# A nanobody against a Chitinimonas acetyltransferase

The target was the 30S ribosomal protein S5 alanine N-acetyltransferase from Chitinimonas, or possibly one domain of it. The site lay mostly on loops, with parts of neighbouring strands and helices. Every structure and binding outcome here was computed, not measured.

Target sequence: MNSIIPLPYLTDGSLIIRLATSDDIPAILAFFTANREALGPVEPRRPDNFYTVSFWEMRIALNLSHYEQARNACLFVFEPNDQTVIGDINFTNISGYPHHGCTLGYALAQTQWGHGRMQRALQLAIPWIFATFNLHRVAANHLPDNERSARLLQKMGFQREGMARDYLLIDGFWRDHILTALTHSDWQARDHTAPLVHKQRGKH

Starting nanobody, 113 residues: DVQLQASGGGSVQAGGSLRLSCVASQNILRFIAMGWYRQVPGSQRERVALIHEDKAYYAGSVEGRFTISRDNAKNSIYLQMNNLKPEDSAVYYCRAFRRRHYWGQGTQVTVSS

This is the structural model for those sequences.
């Protein structure tokens, strides 16, 4: 597909979700630095140069390139000033026929927890990713003891599908993850090569 | 290479009105978002108004009093500011966004009580 994919700019007025630019590097570094201890036990180890300007110059360019290739949409969540980063939302492994799916990861600054901010952000981002990339399914996996993510994903309509054993190396241990997914009930094929699939609800 | 030129600031008494203008050097349809920000010395720049996909968003402190609009033919956005209060005194900046931030020069708004 050679169409230019529009750059995301998602907002309800209370927050903004978009790709970062080089101007955002100080805000990105501030976000990750301030949340280093809160996120470390629940995320894979970062490379040694993660907290540098040069790393983020390269990462931002790579994120844009992968977005233009329809492979990833790695976004940041901003306050209304469009200059303060409070979280990130990453759609990875975007693929078309026959999968029409991707994987969701996200994080929010600890100071923002308990105010419904990530729920509001996902309410903007998920319909957008479905429409923009013609996706049927979004997978989101979380640590079994991550109650905050479990409750949020359930509120967003994600359904548990199982458990991935030793899914990620986190804090020196291979950690199991609960597998969840959200499917797009109104999904329709946009070309004649995609098979028409009639979905029936499961018995569980 | 994008230039934004803001104008229309000035002094007015409380309850008065001002209209700010921002002219872009490029076709404004190429921008994802445009808006107005303001800054009081010693504070961070705050968003006053945003226009995106023909929808307008406002800071709570100005909602109902300020209106953002655009004129695509003139490559311009505007901020109509009514019922001005001393708290609205600030330097106002227009901003455009596509792949980076583009900022205009500030225009001073001073509201006397």
């Amino acid at each position: 597909m050679n169409s230019i994919i529009p750059l995301p700019y998602l907002t309800d007025g209370s927050l903004i979700i978009r790709l970062a630019t080089s101007d955002d590097i100080p805000a990105i570094l501030a976000f990750f630095t301030a949340n280093r201890e809160a996120l470390g036990p629940v995320e894979p180890r970062r490379p040694d140069n993660f907290y540098t300007v040069s790393f983020w110059e390269m990462r931002i360019a790579l994120n844009l390139s992968h977005y233009e290739q329809a492979r990833n949409a790695c976004l940041f969540v901003f306050e209304p000033n469009d200059q303060t980063v409070i979280g990130d939302i990453n759609f990875t492994n975007i693929s078309g026929y026959p999968h029409h799916g991707c994987t969701l990861g996200y994080a929010l600054a600890q100071t923002q927890w308990g105010h419904g901010r990530m729920q509001r952000a996902l309410q903007l981002a998920i319909p957008w990713i479905f429409a923009t990339f013609n996706l049927h399914r979004v997978a989101a996996n979380h640590l079994p003891d991550n109650e905050r993510s479990a409750r949020l994903l359930q509120k967003m309509g994600f359904q548990r599908e199982g458990m991935a054993r030793d899914y990620l190396l986190i804090d020196g241990f291979w950690r199991d993850h609960i597998l969840t997914a959200l499917t797009h009930s109104d999904w329709q094929a946009r070309d004649h090569t995609a098979p028409l699939v009639h979905k029936q609800r499961g018995k569980h | 290479d994008v230039q934004l030129q803001a104008s229309g600031g000035g002094s007015v008494q409380a309850g008065g009105s001002l209209r700010l203008s921002c002219v872009a050097s490029q076709n404004i349809l190429r921008f994802i978002a445009m808006g107005w920000y303001r800054q009081v010395p010693g504070s961070q720049r705050e968003r006053v108004a945003l226009i995106h996909e023909d929808k307008a968003y406002y800071a709570g402190s100005v909602e109902g009093r300020f209106t953002i609009s655009r004129d695509n033919a003139k490559n311009s956005i505007y901020l109509q500011m009514n019922n001005l209060k001393p708290e609205d005194s600030a330097v106002y900046y227009c901003r455009a966004f596509r792949r980076r931030h583009y900022w205009g020069q500030g225009t001073q708004v001073t509201v006397s009580s």

Numbering ran sequentially along each chain, with no antibody scheme. In the starting model, all three binder CDRs met the target's Y9. CDR2 also covered target T11 to G13, CDR3 reached R18, D23, D24, E68 and D82, and the framework touched P80 and N81. A script chose the mutations, making each candidate from the running best.

## CDR1 and the target's Y9 loop

The first candidate changed I to W at position 32 in CDR1 and H to V at position 52 in CDR2. I32 had packed on target L7 and Y9, while H52 had packed on Y9 and hydrogen-bonded to its backbone. Carrying both, the binder was predicted to bind far worse than the running best. No reliable pose emerged. Tryptophan's bulk or valine's inability to make that hydrogen bond could have been responsible.

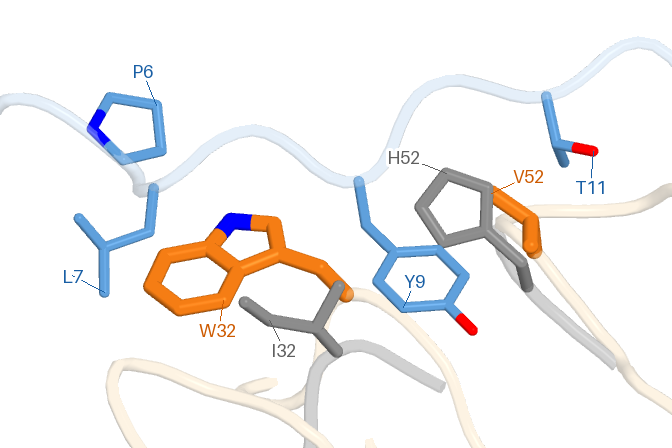
I to W at position 32 and H to V at position 52 near target L7, Y9 and T11, with old side chains gray, new ones orange and target residues blue. Dashes in these pictures mark polar contacts in a single prediction; the text follows the consensus of the predictions, so the two can differ.

Next came I to F at position 32 and A to I at position 33. Both old residues had rested on target Y9, and I32 on L7 too. Predicted binding was greatly weakened, and the model could not place the binder with confidence. Enlarging two neighbours may have crowded Y9.

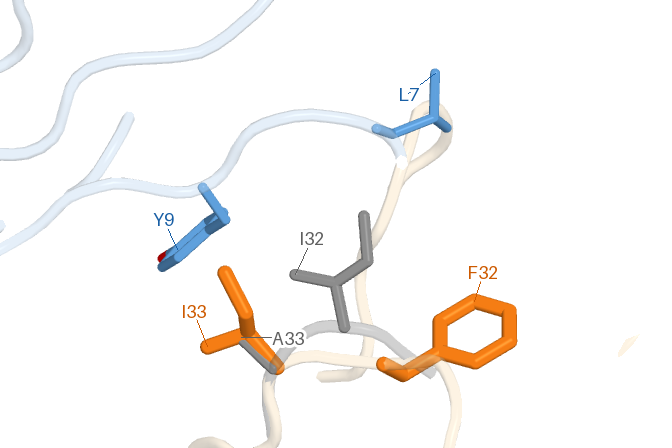
I to F at position 32 and A to I at position 33, overlaid on the earlier pose beside target L7 and Y9.

Another candidate changed only I to V at position 32, again at the contact with target L7 and Y9. I'd call it a predicted winner, and it became the running best. V32 packed on Y9 but not L7. Binder H52 gained contact with target T11, while binder R95 lost a hydrogen bond to Y9. Trimming one carbon while staying hydrophobic may have let the loops settle more comfortably.

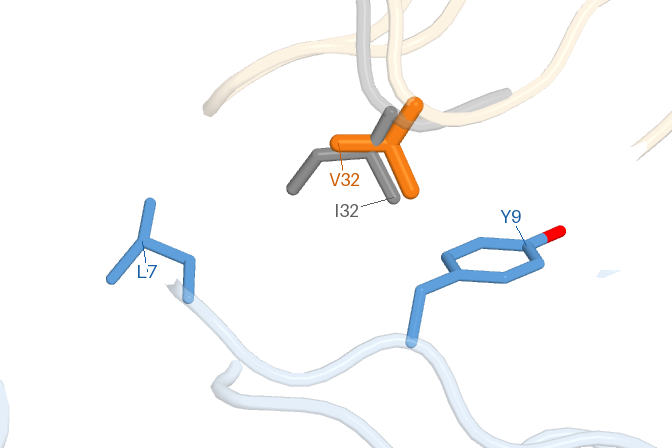
I to V at position 32, with target L7 and Y9.

## CDR3 and CDR2 on either side of Y9

In CDR3, F to L at position 97 was paired with R to Y at position 99. F97 had packed on target Y9, R18 and T21, and R99 had touched L7 and formed a salt bridge with E68. Together they yielded a binder predicted to be about equivalent to the running best, so they were not kept. L97 retained Y9 and R18, Y99 packed on L7 and L64, and binder R100 gained a salt bridge with target D23. These gains may have offset the losses, which included the E68 bridge and binder R47's hydrogen bond to target G13.

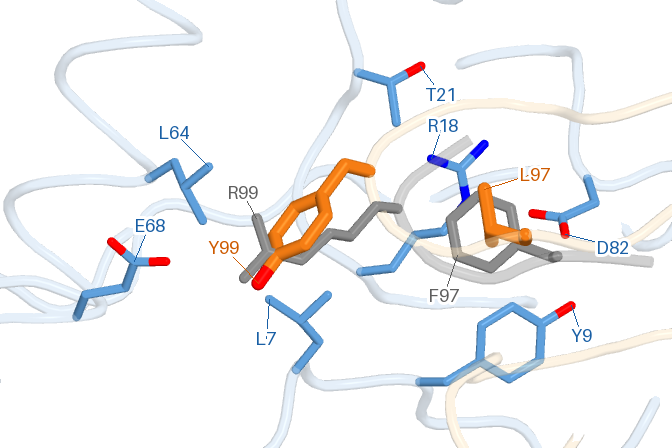
F to L at position 97 and R to Y at position 99, with target L7, Y9, R18, T21, L64 and E68.

R to I at position 95 came with R to P at position 100. R95 had formed a salt bridge with target D82, whereas R100 had only grazed T21 and D23 in the running best. With these, the binder was expected to bind far worse. Its pose was unresolved. Removing positive charge near target aspartates could have hurt, as could proline's constraint on the loop.

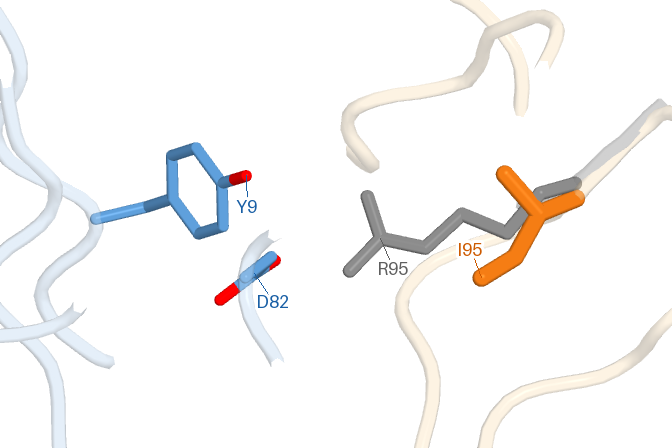
R to I at position 95, overlaid on the earlier pose near target Y9 and D82.

A CDR2 candidate changed H to I at position 52 and Y to S at position 57. H52 had held the target's Y9 backbone and packed on Y9 and T11, and Y57 had covered T11, D12 and G13. The computed verdict was much weaker binding, with no dependable pose. Isoleucine could not supply the hydrogen bond and serine offered little packing surface, so either might have released this loop.

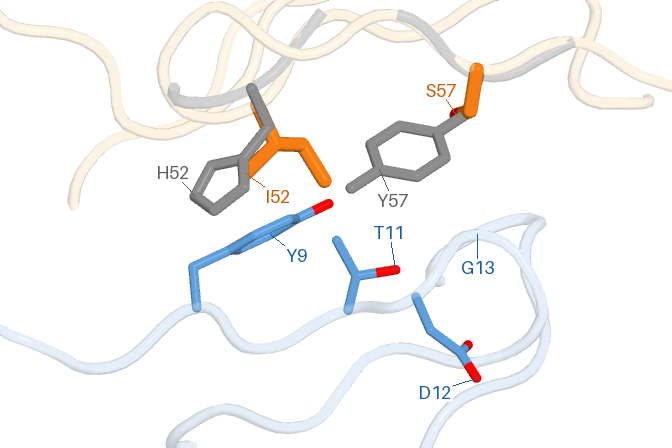
H to I at position 52 and Y to S at position 57, overlaid on the earlier pose along target Y9 to G13.

F to Q at position 97 replaced the ring lying on target Y9, R18 and T21. I'd call it a predicted loser by a wide margin. No convincing complex formed in the model. Since leucine had been tolerated here, the position probably needed hydrophobic packing, which a polar amide supplied poorly.

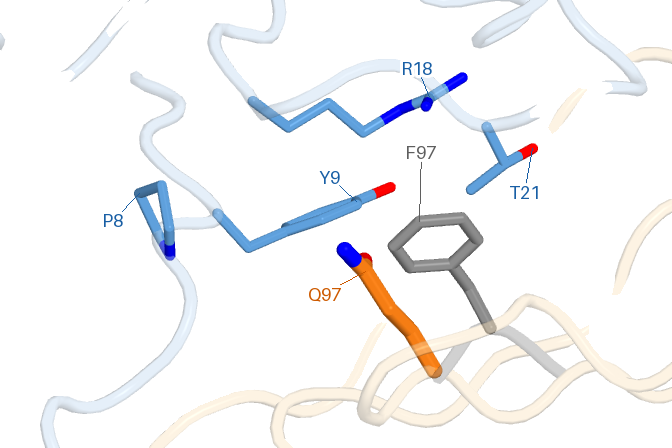
F to Q at position 97, with target Y9, R18 and T21.

F to L at position 97 returned with H to Q at position 101. F97 had packed on target Y9, R18 and T21, and H101 had hydrogen-bonded to R18 and touched D82. The pair yielded a tighter predicted binder and was carried forward. L97 packed on Y9 and R18. Q101 hydrogen-bonded to T21, D24 and Q83, with packing and a backbone hydrogen bond at D23. An amide that both donates and accepts hydrogen bonds plausibly suited this polar patch, although its effect was not isolated.

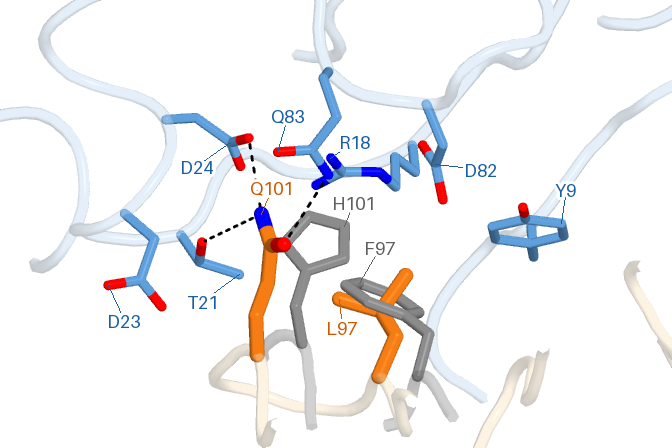
H to Q at position 101 and F to L at position 97, with target Y9, R18, T21, D23, D24 and Q83.

Back in CDR2, L to F at position 50 accompanied Y to R at position 57. L50 had packed on target Y9, and Y57 on T11 and G13. So altered, the binder was predicted to bind far worse. F50 still met Y9 and binder R47 gained a hydrogen bond to it, but R57 merely brushed T11 to G13. Losing the flat ring over that loop was a plausible cost, as was extra bulk at position 50.

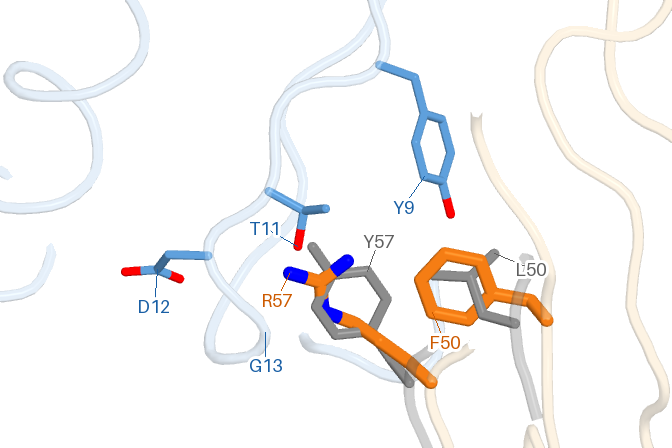
Y to R at position 57 and L to F at position 50, with target Y9 to G13.

## The helix contacts and the loop around T11

One candidate combined A to S at position 33 with R to Y at position 99. A33 had packed on target Y9, while R99 had touched L64 and paired with E68. Predicted binding improved, making this the running best. S33 stayed on Y9, and Y99 traded the salt bridge for packing on both L7 and L64. Binder R100 gained a hydrogen bond to target S22 and a salt bridge with D23, while Q101 let go of T21. A ring against leucines and a better-placed R100 may have helped, but neither mutation could be credited alone.

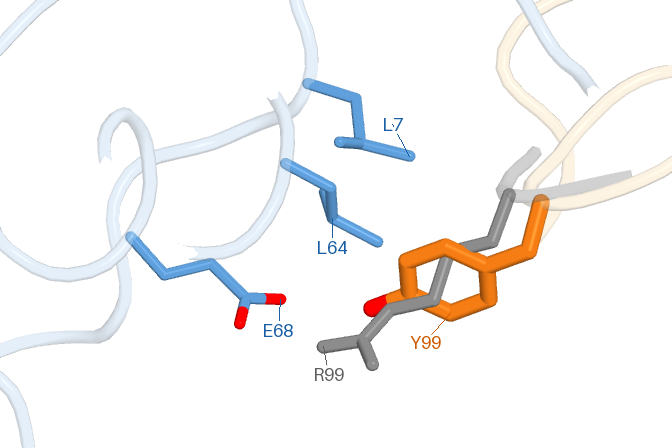
R to Y at position 99, with target L7, L64 and E68.

Then came S to V at position 33 and Y to Q at position 57, where the old residues had packed on target Y9 and on T11 and G13, respectively. I'd call the pair a heavy predicted loss. V33 still touched Y9 and Q57 hydrogen-bonded to T11, but binder H52 and R95 lost their hydrogen bonds to the target backbone at Y9 and D82. A branched residue at 33 or the missing ring at 57 may have shifted the binder.

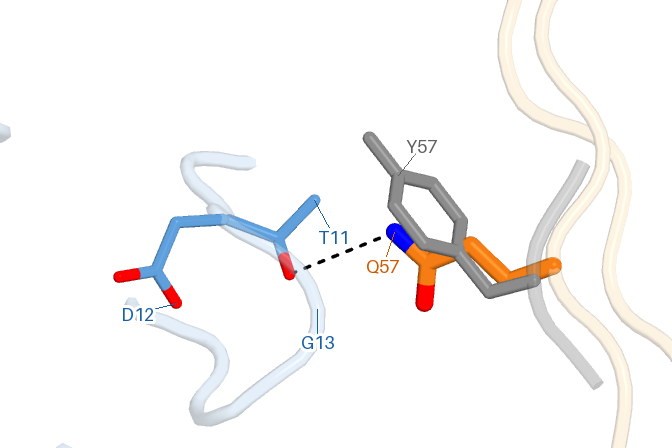
Y to Q at position 57, with target T11, D12 and G13.

R to N at position 98 altered a residue that had scarcely reached target L7 and T21. It yielded a looser predicted binder. N98 was equally peripheral, so its own contacts did not explain this. Binder R100 lost target S22 and D23, though S33 gained a hydrogen bond to Y9 and Q101 regained T21. R98 may have helped indirectly, through loop shape or charge.

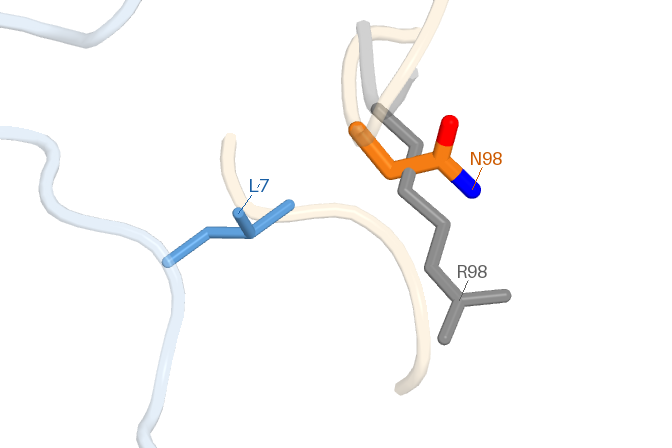
R to N at position 98, with target L7.

R to Y at position 100 replaced the partner of target S22 and D23. Carrying it, the binder was expected to bind far worse. Y100 only skimmed T21 and S22, and binder R95 lost its hydrogen bond to the D82 backbone. A neutral ring could not replace the salt bridge, which likely explained much of the drop.

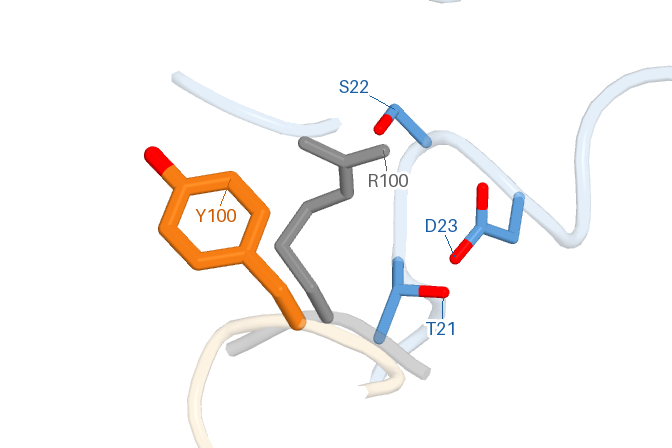
R to Y at position 100, with target T21, S22 and D23.

## The residues surrounding Y9

H to L at position 52 changed the residue that had packed on target Y9 and hydrogen-bonded to its backbone. Computed binding weakened sharply. L52 kept the packing without the hydrogen bond, and binder R95 again lost the D82 backbone. Consistent with the valine and isoleucine candidates, hydrophobic contact alone seemed insufficient here.

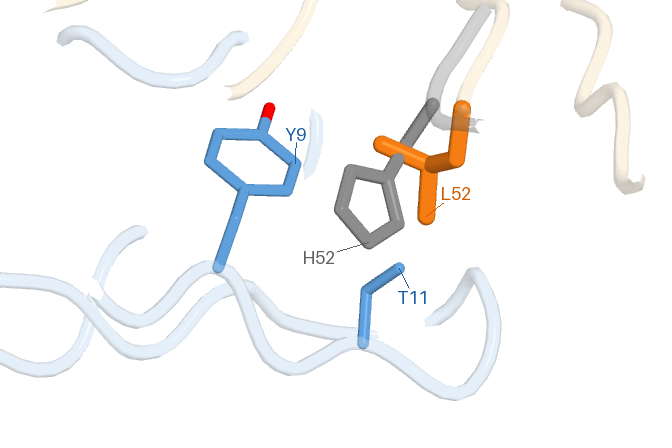
H to L at position 52, with target Y9 and T11.

V to A at position 32 was tried with Y to F at position 99. V32 had by then packed on target L7 and Y9, and Y99 on L7 and L64. I'd call this a large predicted setback, and the pose was left uncertain. Alanine may have underfilled its space. Y99's hydroxyl had shown no hydrogen bond to the target, but a role for it was not excluded.

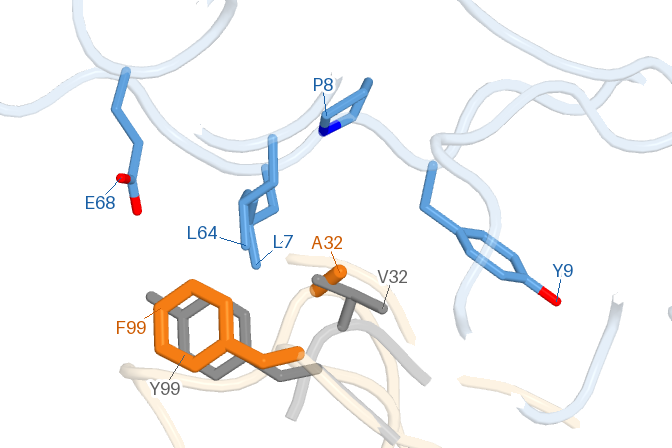
Y to F at position 99 and V to A at position 32, with target L7, Y9, L64 and E68.

L to P at position 97 replaced the side chain resting on target Y9 and R18. It yielded a far looser predicted binder with no trustworthy pose. Proline has little reach and no backbone NH, so it probably sacrificed packing and distorted CDR3.

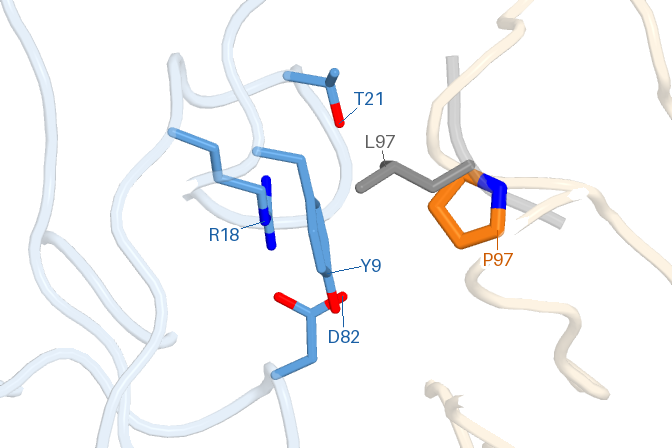
L to P at position 97, with target Y9, R18, T21 and D82.

V to L at position 32 came with R to G at position 95. V32 had packed on target L7 and Y9. R95, though close to the like-charged target R18, had held D82 by a salt bridge, packing and a hydrogen bond to its backbone. With both mutations, the binder was predicted to bind far worse and found no settled position. Glycine could make none of those side-chain contacts, and leucine may have fitted poorly.

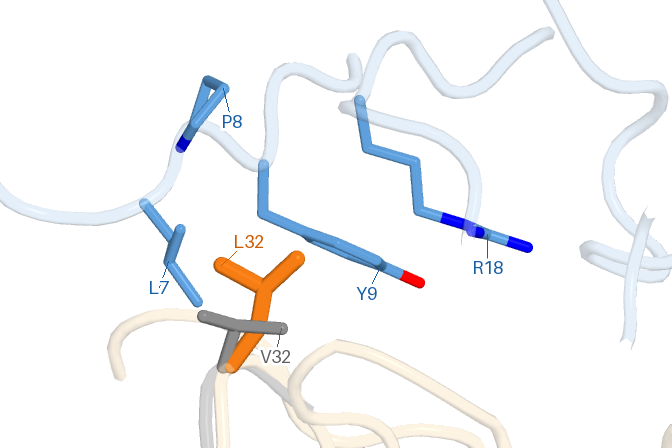
V to L at position 32, overlaid on the earlier pose near target L7, Y9 and R18.

## What the target wanted

The overall best carried V32, S33, L97, Y99 and Q101. It was predicted to bind far better than the start, with a confidently modelled interface.

Final sequence: DVQLQASGGGSVQAGGSLRLSCVASQNILRFVSMGWYRQVPGSQRERVALIHEDKAYYAGSVEGRFTISRDNAKNSIYLQMNNLKPEDSAVYYCRALRYRQYWGQGTQVTVSS

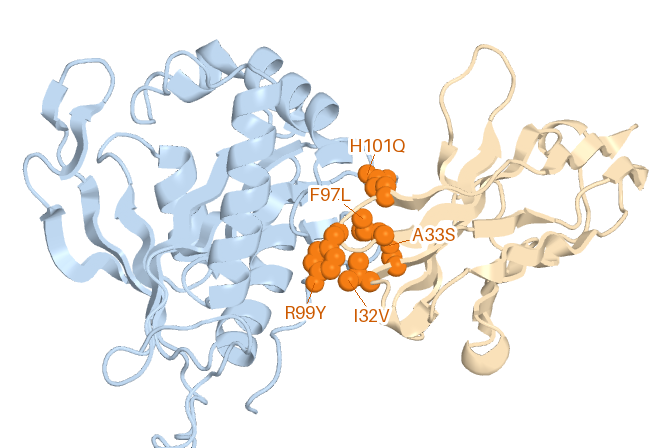
The final complex, with the target pale blue, the binder pale orange and side chains that differ from the start as orange spheres.

Around target Y9, the predictions favored a compact valine at binder position 32, a small residue at 33, a hydrophobic leucine or phenylalanine at 97, and histidine at 52 to hydrogen-bond to the backbone. They favored binder Y57 over target T11 and G13, and Y99 against L7 and L64.

On the polar side, they favored binder R95 at target D82, R100 at S22 and D23, and Q101 at D23, D24 and Q83, with R98 retained despite its slight contact. Framework Y37 and R47, never varied, hydrogen-bonded to the target backbone at N81 and P80.

The clearest things to avoid, each tested alone, were leucine at 52, glutamine or proline at 97, asparagine at 98 and tyrosine at 100. Extra bulk at 32, 33 or 50, alanine at 32, and replacing Y57 or R95 also fared badly in the predictions, but only in pairs, so those cautions were less certain.